# Antibody loops against an OmpR family regulator

The target was a DNA-binding response regulator of the OmpR family, from Dyella.

Target sequence: MLVVEDRAELRDSLRFLIERHGHEVLLAASAEEGLAVLRARPDVSLLLTDIGLPGLDGWGLARQARVLRGQLPVIYMSGHAGAEWQAQGVPDSAFLAKPFAMDDLLGWMKALLGAAR

Starting antibody Fv: VH: EVQLVQSGAEVKKPGASVKVSCKASGYTFTDYAMHWVRQAPGQGLEWIGGIVPDSGRTKYRQKFQGRVTMTADTSTSTVYMELSSLRSEDTAVYYCARLEFDPSGLRSRNYLGVWGQGTLVTVSS VL: DVQVTQSPSSLSASVGDRVTITCRSSQSLQGILGKGYLSWYLHKPGKAPQLLIYEGSSRFSGVPDRFSGSGSGTDFTLTISSLQPEDFATYYCMQSYEYPYTFGQGTKVEIK

All structures and binding outcomes here were predicted by computer, and none was measured.

## CDR-H3 and the light-chain loops

The first design, H:E100D/L:Y99L, ranked worse than the starting antibody, which remained the reference, meaning the best design so far. (H: and L: mark the heavy and light chains, target residues have no prefix, and each chain is numbered sequentially.) H:E100 had hydrogen-bonded through its backbone to Q86, while L:Y99 had bonded to the backbone of Q86 and rested against A87. Leucine lacks tyrosine's hydroxyl, but the new complex was too uncertain to blame either swap.

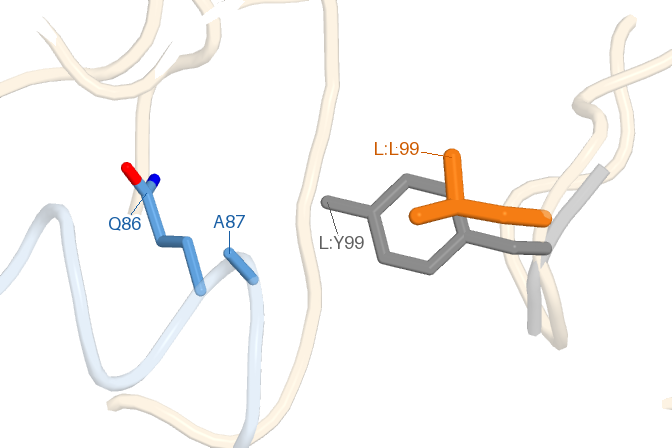
L:Y99L beside Q86 and A87, with the old side chain gray, the new one orange and target residues blue. Throughout, dashed lines are the polar contacts of just the one model drawn; the discussion ignores those that don't recur across predictions.

With H:L106Y/L:Y37K, predicted affinity was far lower. H:L106 had lain against W108, and L:Y37 had both touched and hydrogen-bonded to D92. No reliable placement emerged. Lysine could in principle pair with aspartate, but its flexible chain may have been a poor substitute for a ring holding a hydroxyl in position.

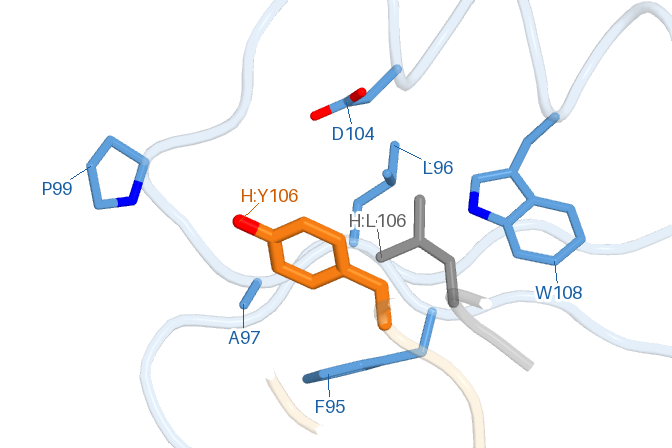
H:L106Y with target residues including F95, D104 and W108.

H:Y32W/L:I32K was strongly disfavored by the calculation. H:Y32 had only grazed A83, whereas L:I32 had nestled among P73, D92, L112 and A115, its backbone bonded to D92. The new contacts could not be established, though a charge in that largely nonpolar patch was a plausible liability.

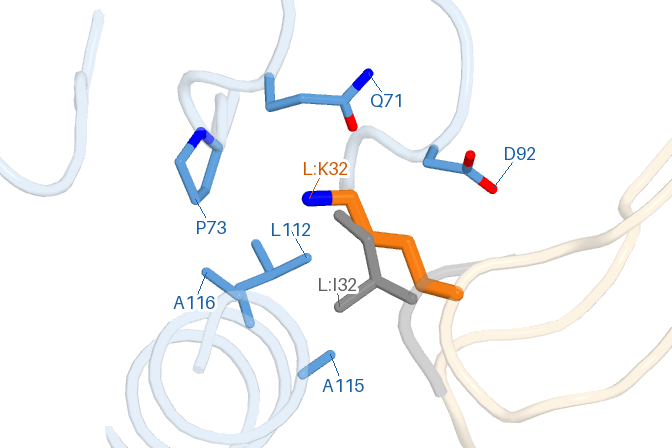
L:I32K among target residues including P73, D92, L112 and A115.

Two CDR-H3 swaps, H:L99Y/H:S108L, made the modelled interaction much weaker. H:L99 had sat against Q86 and H:S108 against W85. Both replacements were bulkier and may have crowded this helix, but there was no dependable structure to confirm it.

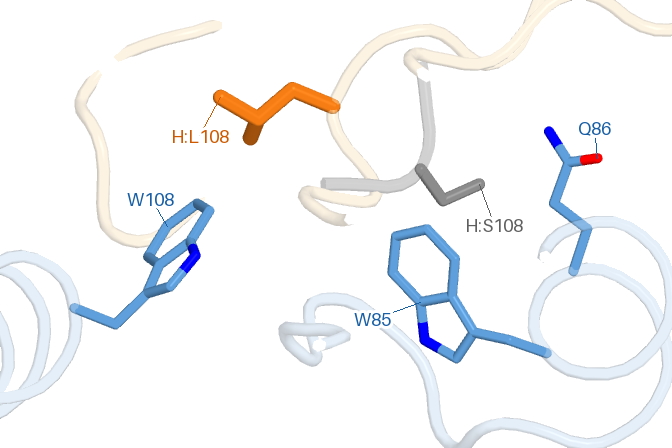
H:S108L overlaid on the earlier design's pose, with W85, Q86 and W108.

In CDR-L1, L:I32F/L:Y37N ranked worse. Both original residues had contacted D92, and where their replacements sat was unclear. A flat phenyl ring might have fitted the isoleucine's niche poorly, and asparagine might have been too short to reproduce the tyrosine's hydrogen bond.

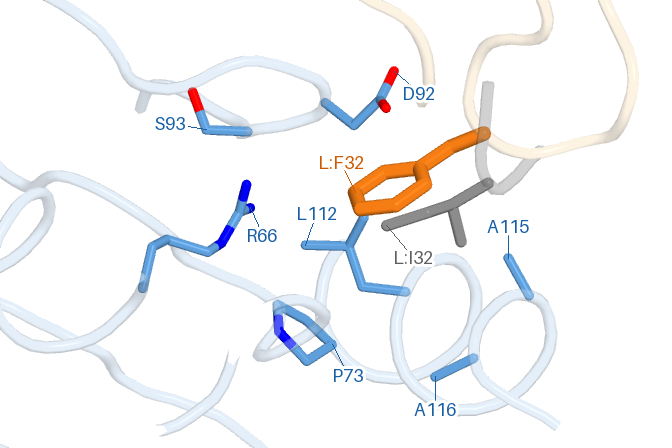
L:I32F with target residues including P73, D92, L112 and A115.

H:L106F/H:R107Y/L:I32G was expected to be a far weaker binder. Both heavy-chain residues had leaned on W108, and aromatic rings can stack with tryptophan. Glycine, however, removed the whole side chain that had filled the patch around P73 and L112. With the new geometry unresolved, these effects could not be separated.

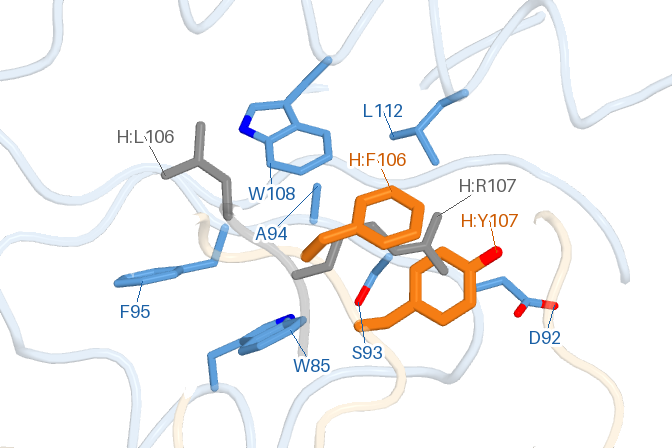
H:L106F/H:R107Y near target residues including W85, F95 and W108.

Predicted affinity was lower for H:L106W/L:Y37H/L:E98V. The swaps replaced the leucine against W108, the tyrosine bonded to D92 and a glutamate that only brushed P91. Histidine can hydrogen-bond but has less reach than tyrosine, a possible cost that the uncertain complex left unconfirmed.

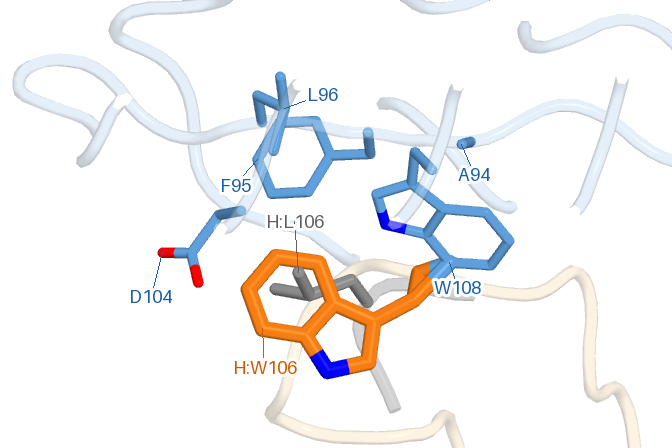
H:L106W with target residues including A94, F95 and W108.

## Around the G82–Q88 helix

H:V52M/H:L106W ranked far below the reference, which was still the starting antibody. H:V52 in CDR-H2 had fitted against A83 and E84, and H:L106 against W108. The design could not be placed reliably. Both side chains grew, so either may have exceeded the available room.

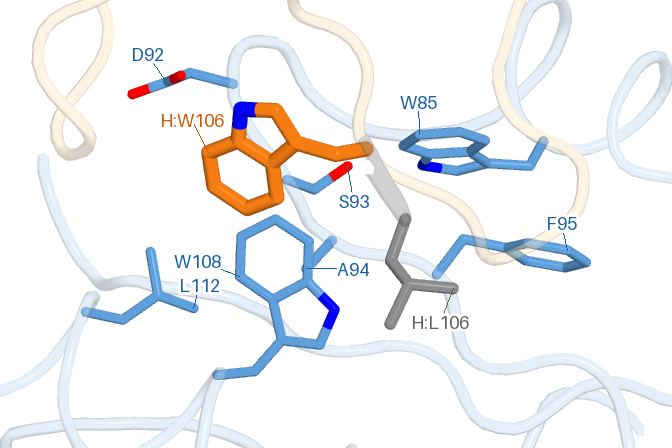
H:L106W overlaid on the earlier design's pose, near W85, A94, F95 and W108.

H:A33M/L:Y99L ranked far better, and both swaps were carried forward in a new reference. In CDR-H1, H:A33 had scarcely reached A83, whereas methionine lay against Q86 and A87. Its long, flexible, nonpolar chain probably filled unused space beside the helix. L:L99 gave up the tyrosine's hydrogen bond and only skimmed Q86 and A87. Elsewhere, L:L33 took over the L112 contact from L:I32, which also stopped packing against D92.

L:Y99L had also appeared in the first, lower-ranked design. Together with the new contacts, that suggested a contribution from methionine, although neither swap was tested alone.

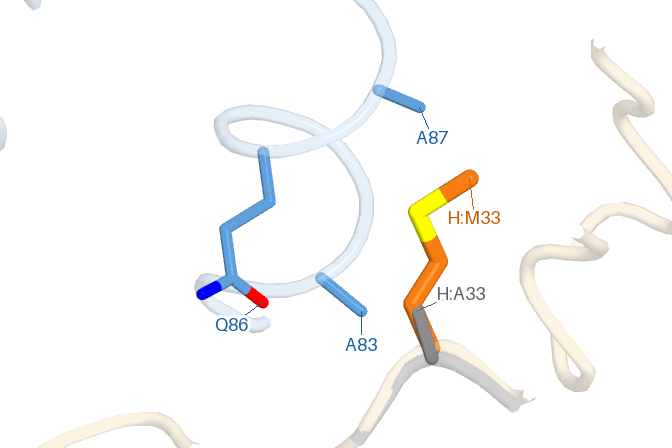
H:A33M beside A83, Q86 and A87.

H:F101Y/H:S104R left predicted affinity about unchanged and was not kept. Tyrosine preserved the ring's contacts with G82, W85 and Q86 but lost F95. Neither serine nor arginine at H:104 engaged the target steadily, consistent with the neutral result.

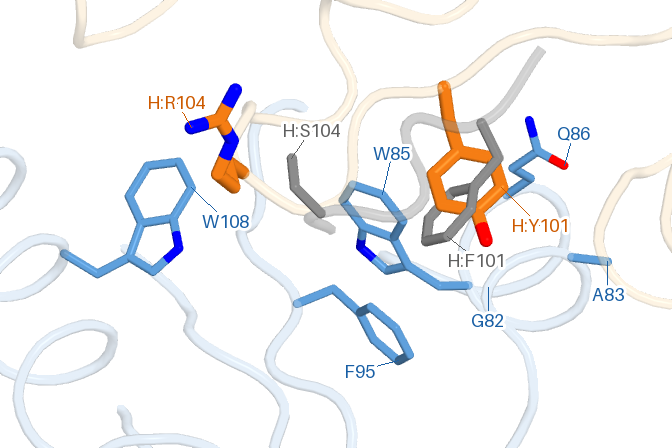
H:F101Y/H:S104R with target residues including G82, W85, Q86 and F95.

The modelled interaction became far weaker with H:Y32I/H:V52R/H:R57N. H:Y32 had been marginal, but H:V52 had covered A83 and E84, and H:R57 had lain along E84 and Q88, forming a salt bridge to E84. No trustworthy arrangement was found. Asparagine could not supply that charge, and arginine may have been too large for the valine's place.

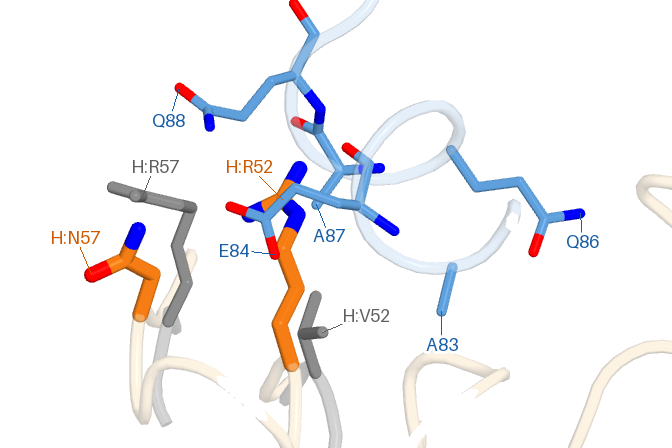
H:V52R/H:R57N overlaid on the earlier design's pose, near A83, E84 and Q88.

The calculation disfavored H:R57K/L:L33Y. Lysine retained the positive charge and the Q88 contact, yet lost E84, perhaps because it lacks arginine's reach and broad guanidinium group. Tyrosine at L:33 kept W108 but let go of A111 and L112. Added packing of L:I32 on D92 and L:L99 on A87 apparently did not compensate.

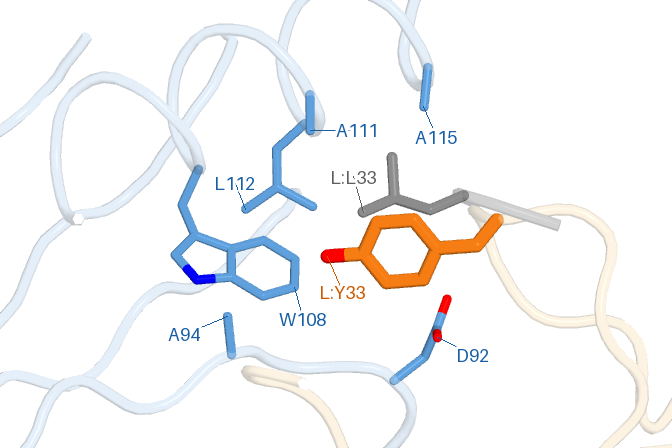
L:L33Y with target residues including W108, A111 and L112.

## Along CDR-H3 and CDR-H2

H:F101Y/H:S104R/H:S108G was expected to be a stronger binder, and all three swaps entered the reference. H:Y101 again kept G82, W85 and Q86 without F95, and H:R104 just brushed W108. Since those two swaps had been neutral together, H:S108G made the difference in this background.

By this stage H:S108 had no lasting target contact, and glycine made none either. Its backbone freedom probably let the loop settle differently: H:L106 gained packing against D92 and A94, and H:R107 bonded to the backbone of W85. In exchange, H:E100 lost its backbone bond to Q86, and L:L33 left A111 and L112.

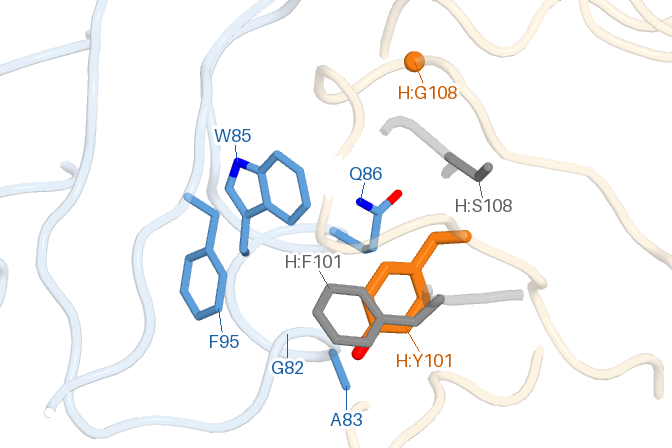
H:F101Y/H:S108G with target residues including G82, W85 and Q86.

H:R57N/L:L99I ranked about level with the reference and was not adopted. Asparagine traded the arginine's salt bridge and packing for a hydrogen bond to E84. Isoleucine met A87 as leucine had, and L:L33 regained A111. The salt bridge therefore seemed dispensable here, casting more suspicion on H:V52R in the earlier design containing H:R57N.

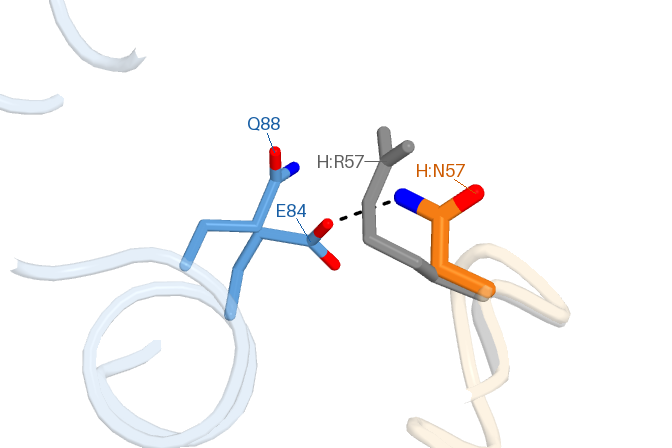
H:R57N beside E84 and Q88.

For H:P103A/H:N110P, predicted affinity fell sharply. H:P103 had lightly touched W85 and F95, and H:N110 had hydrogen-bonded to Q86; neither replacement held a contact. H:L106 also lost D92 and A94, and H:R107 its bond to W85, while new bonds joined H:M33 to Q86 and L:Y37 to the D92 backbone. Because proline restricts the backbone, removing one and adding another may have reshaped CDR-H3.

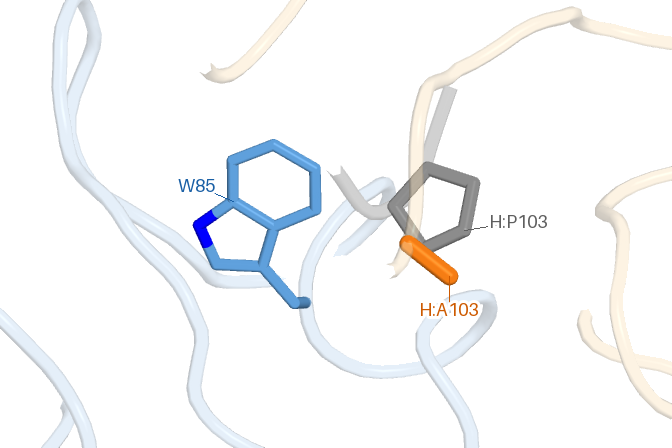
H:P103A beside W85.

H:S55R/L:Y101P was favored by the calculation and became the reference. H:S55 had hydrogen-bonded to E84, while the longer arginine reached target H80 instead. L:Y101 had only grazed Q86, and proline made no steady contact. H:R107 exchanged a backbone bond to D92 for one to Q86, and L:L33 regained A111. Either the longer reach or these adjustments could have helped, so neither swap could be credited alone.

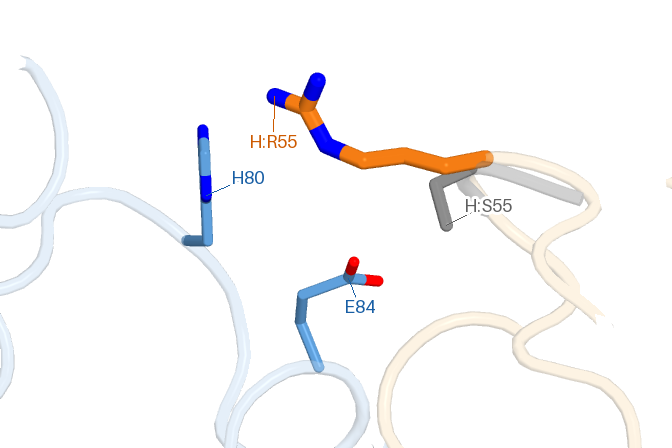
H:S55R with target residues H80 and E84.

## The interface as a whole

The best design overall ranked far better than the start and had a confidently predicted interface. It carried H:A33M/H:S55R/H:F101Y/H:S104R/H:S108G/L:Y99L/L:Y101P.

Final antibody Fv: VH: EVQLVQSGAEVKKPGASVKVSCKASGYTFTDYMMHWVRQAPGQGLEWIGGIVPDRGRTKYRQKFQGRVTMTADTSTSTVYMELSSLRSEDTAVYYCARLEYDPRGLRGRNYLGVWGQGTLVTVSS VL: DVQVTQSPSSLSASVGDRVTITCRSSQSLQGILGKGYLSWYLHKPGKAPQLLIYEGSSRFSGVPDRFSGSGSGTDFTLTISSLQPEDFATYYCMQSYELPPTFGQGTKVEIK

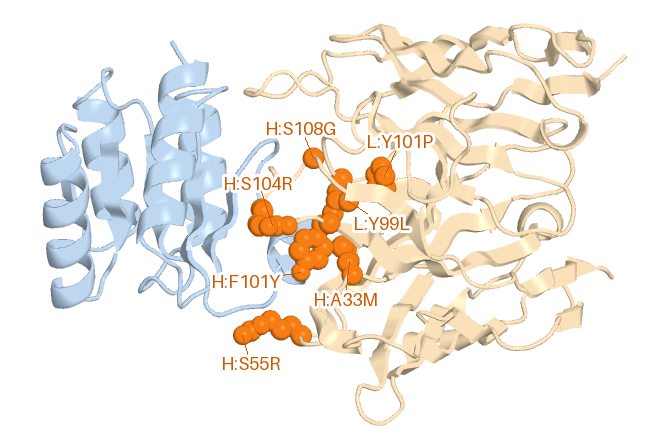
The whole final complex, with the target pale blue, the binder pale orange and side chains that differ from the start as orange spheres.

The predictions favored close coverage of the G82–Q88 helix: methionine at H:33 and an aliphatic residue at L:99 against A87, compact valine at H:52, and an aromatic ring at H:101 against G82, W85 and Q86. Q86 also took packing from H:L99 and a hydrogen bond from H:N110. Arginine at H:55 reached target H80, and E84 accepted arginine or asparagine at H:57. Glycine was preferred at H:108, probably because it helped H:L106 and H:R107 lie against the target.

On the light-chain side, the favored designs kept nonpolar L:I32 by P73 and A115, leucine at L:33, the hydrogen-bonding L:Y37 at D92 and the ring of L:Y97 on P91. The calculation disfavored designs that replaced L:I32 or L:Y37, enlarged H:V52, H:L99 or H:L106, or moved proline within CDR-H3. Those swaps always came with others, so each was a reason for caution without being a proven cause.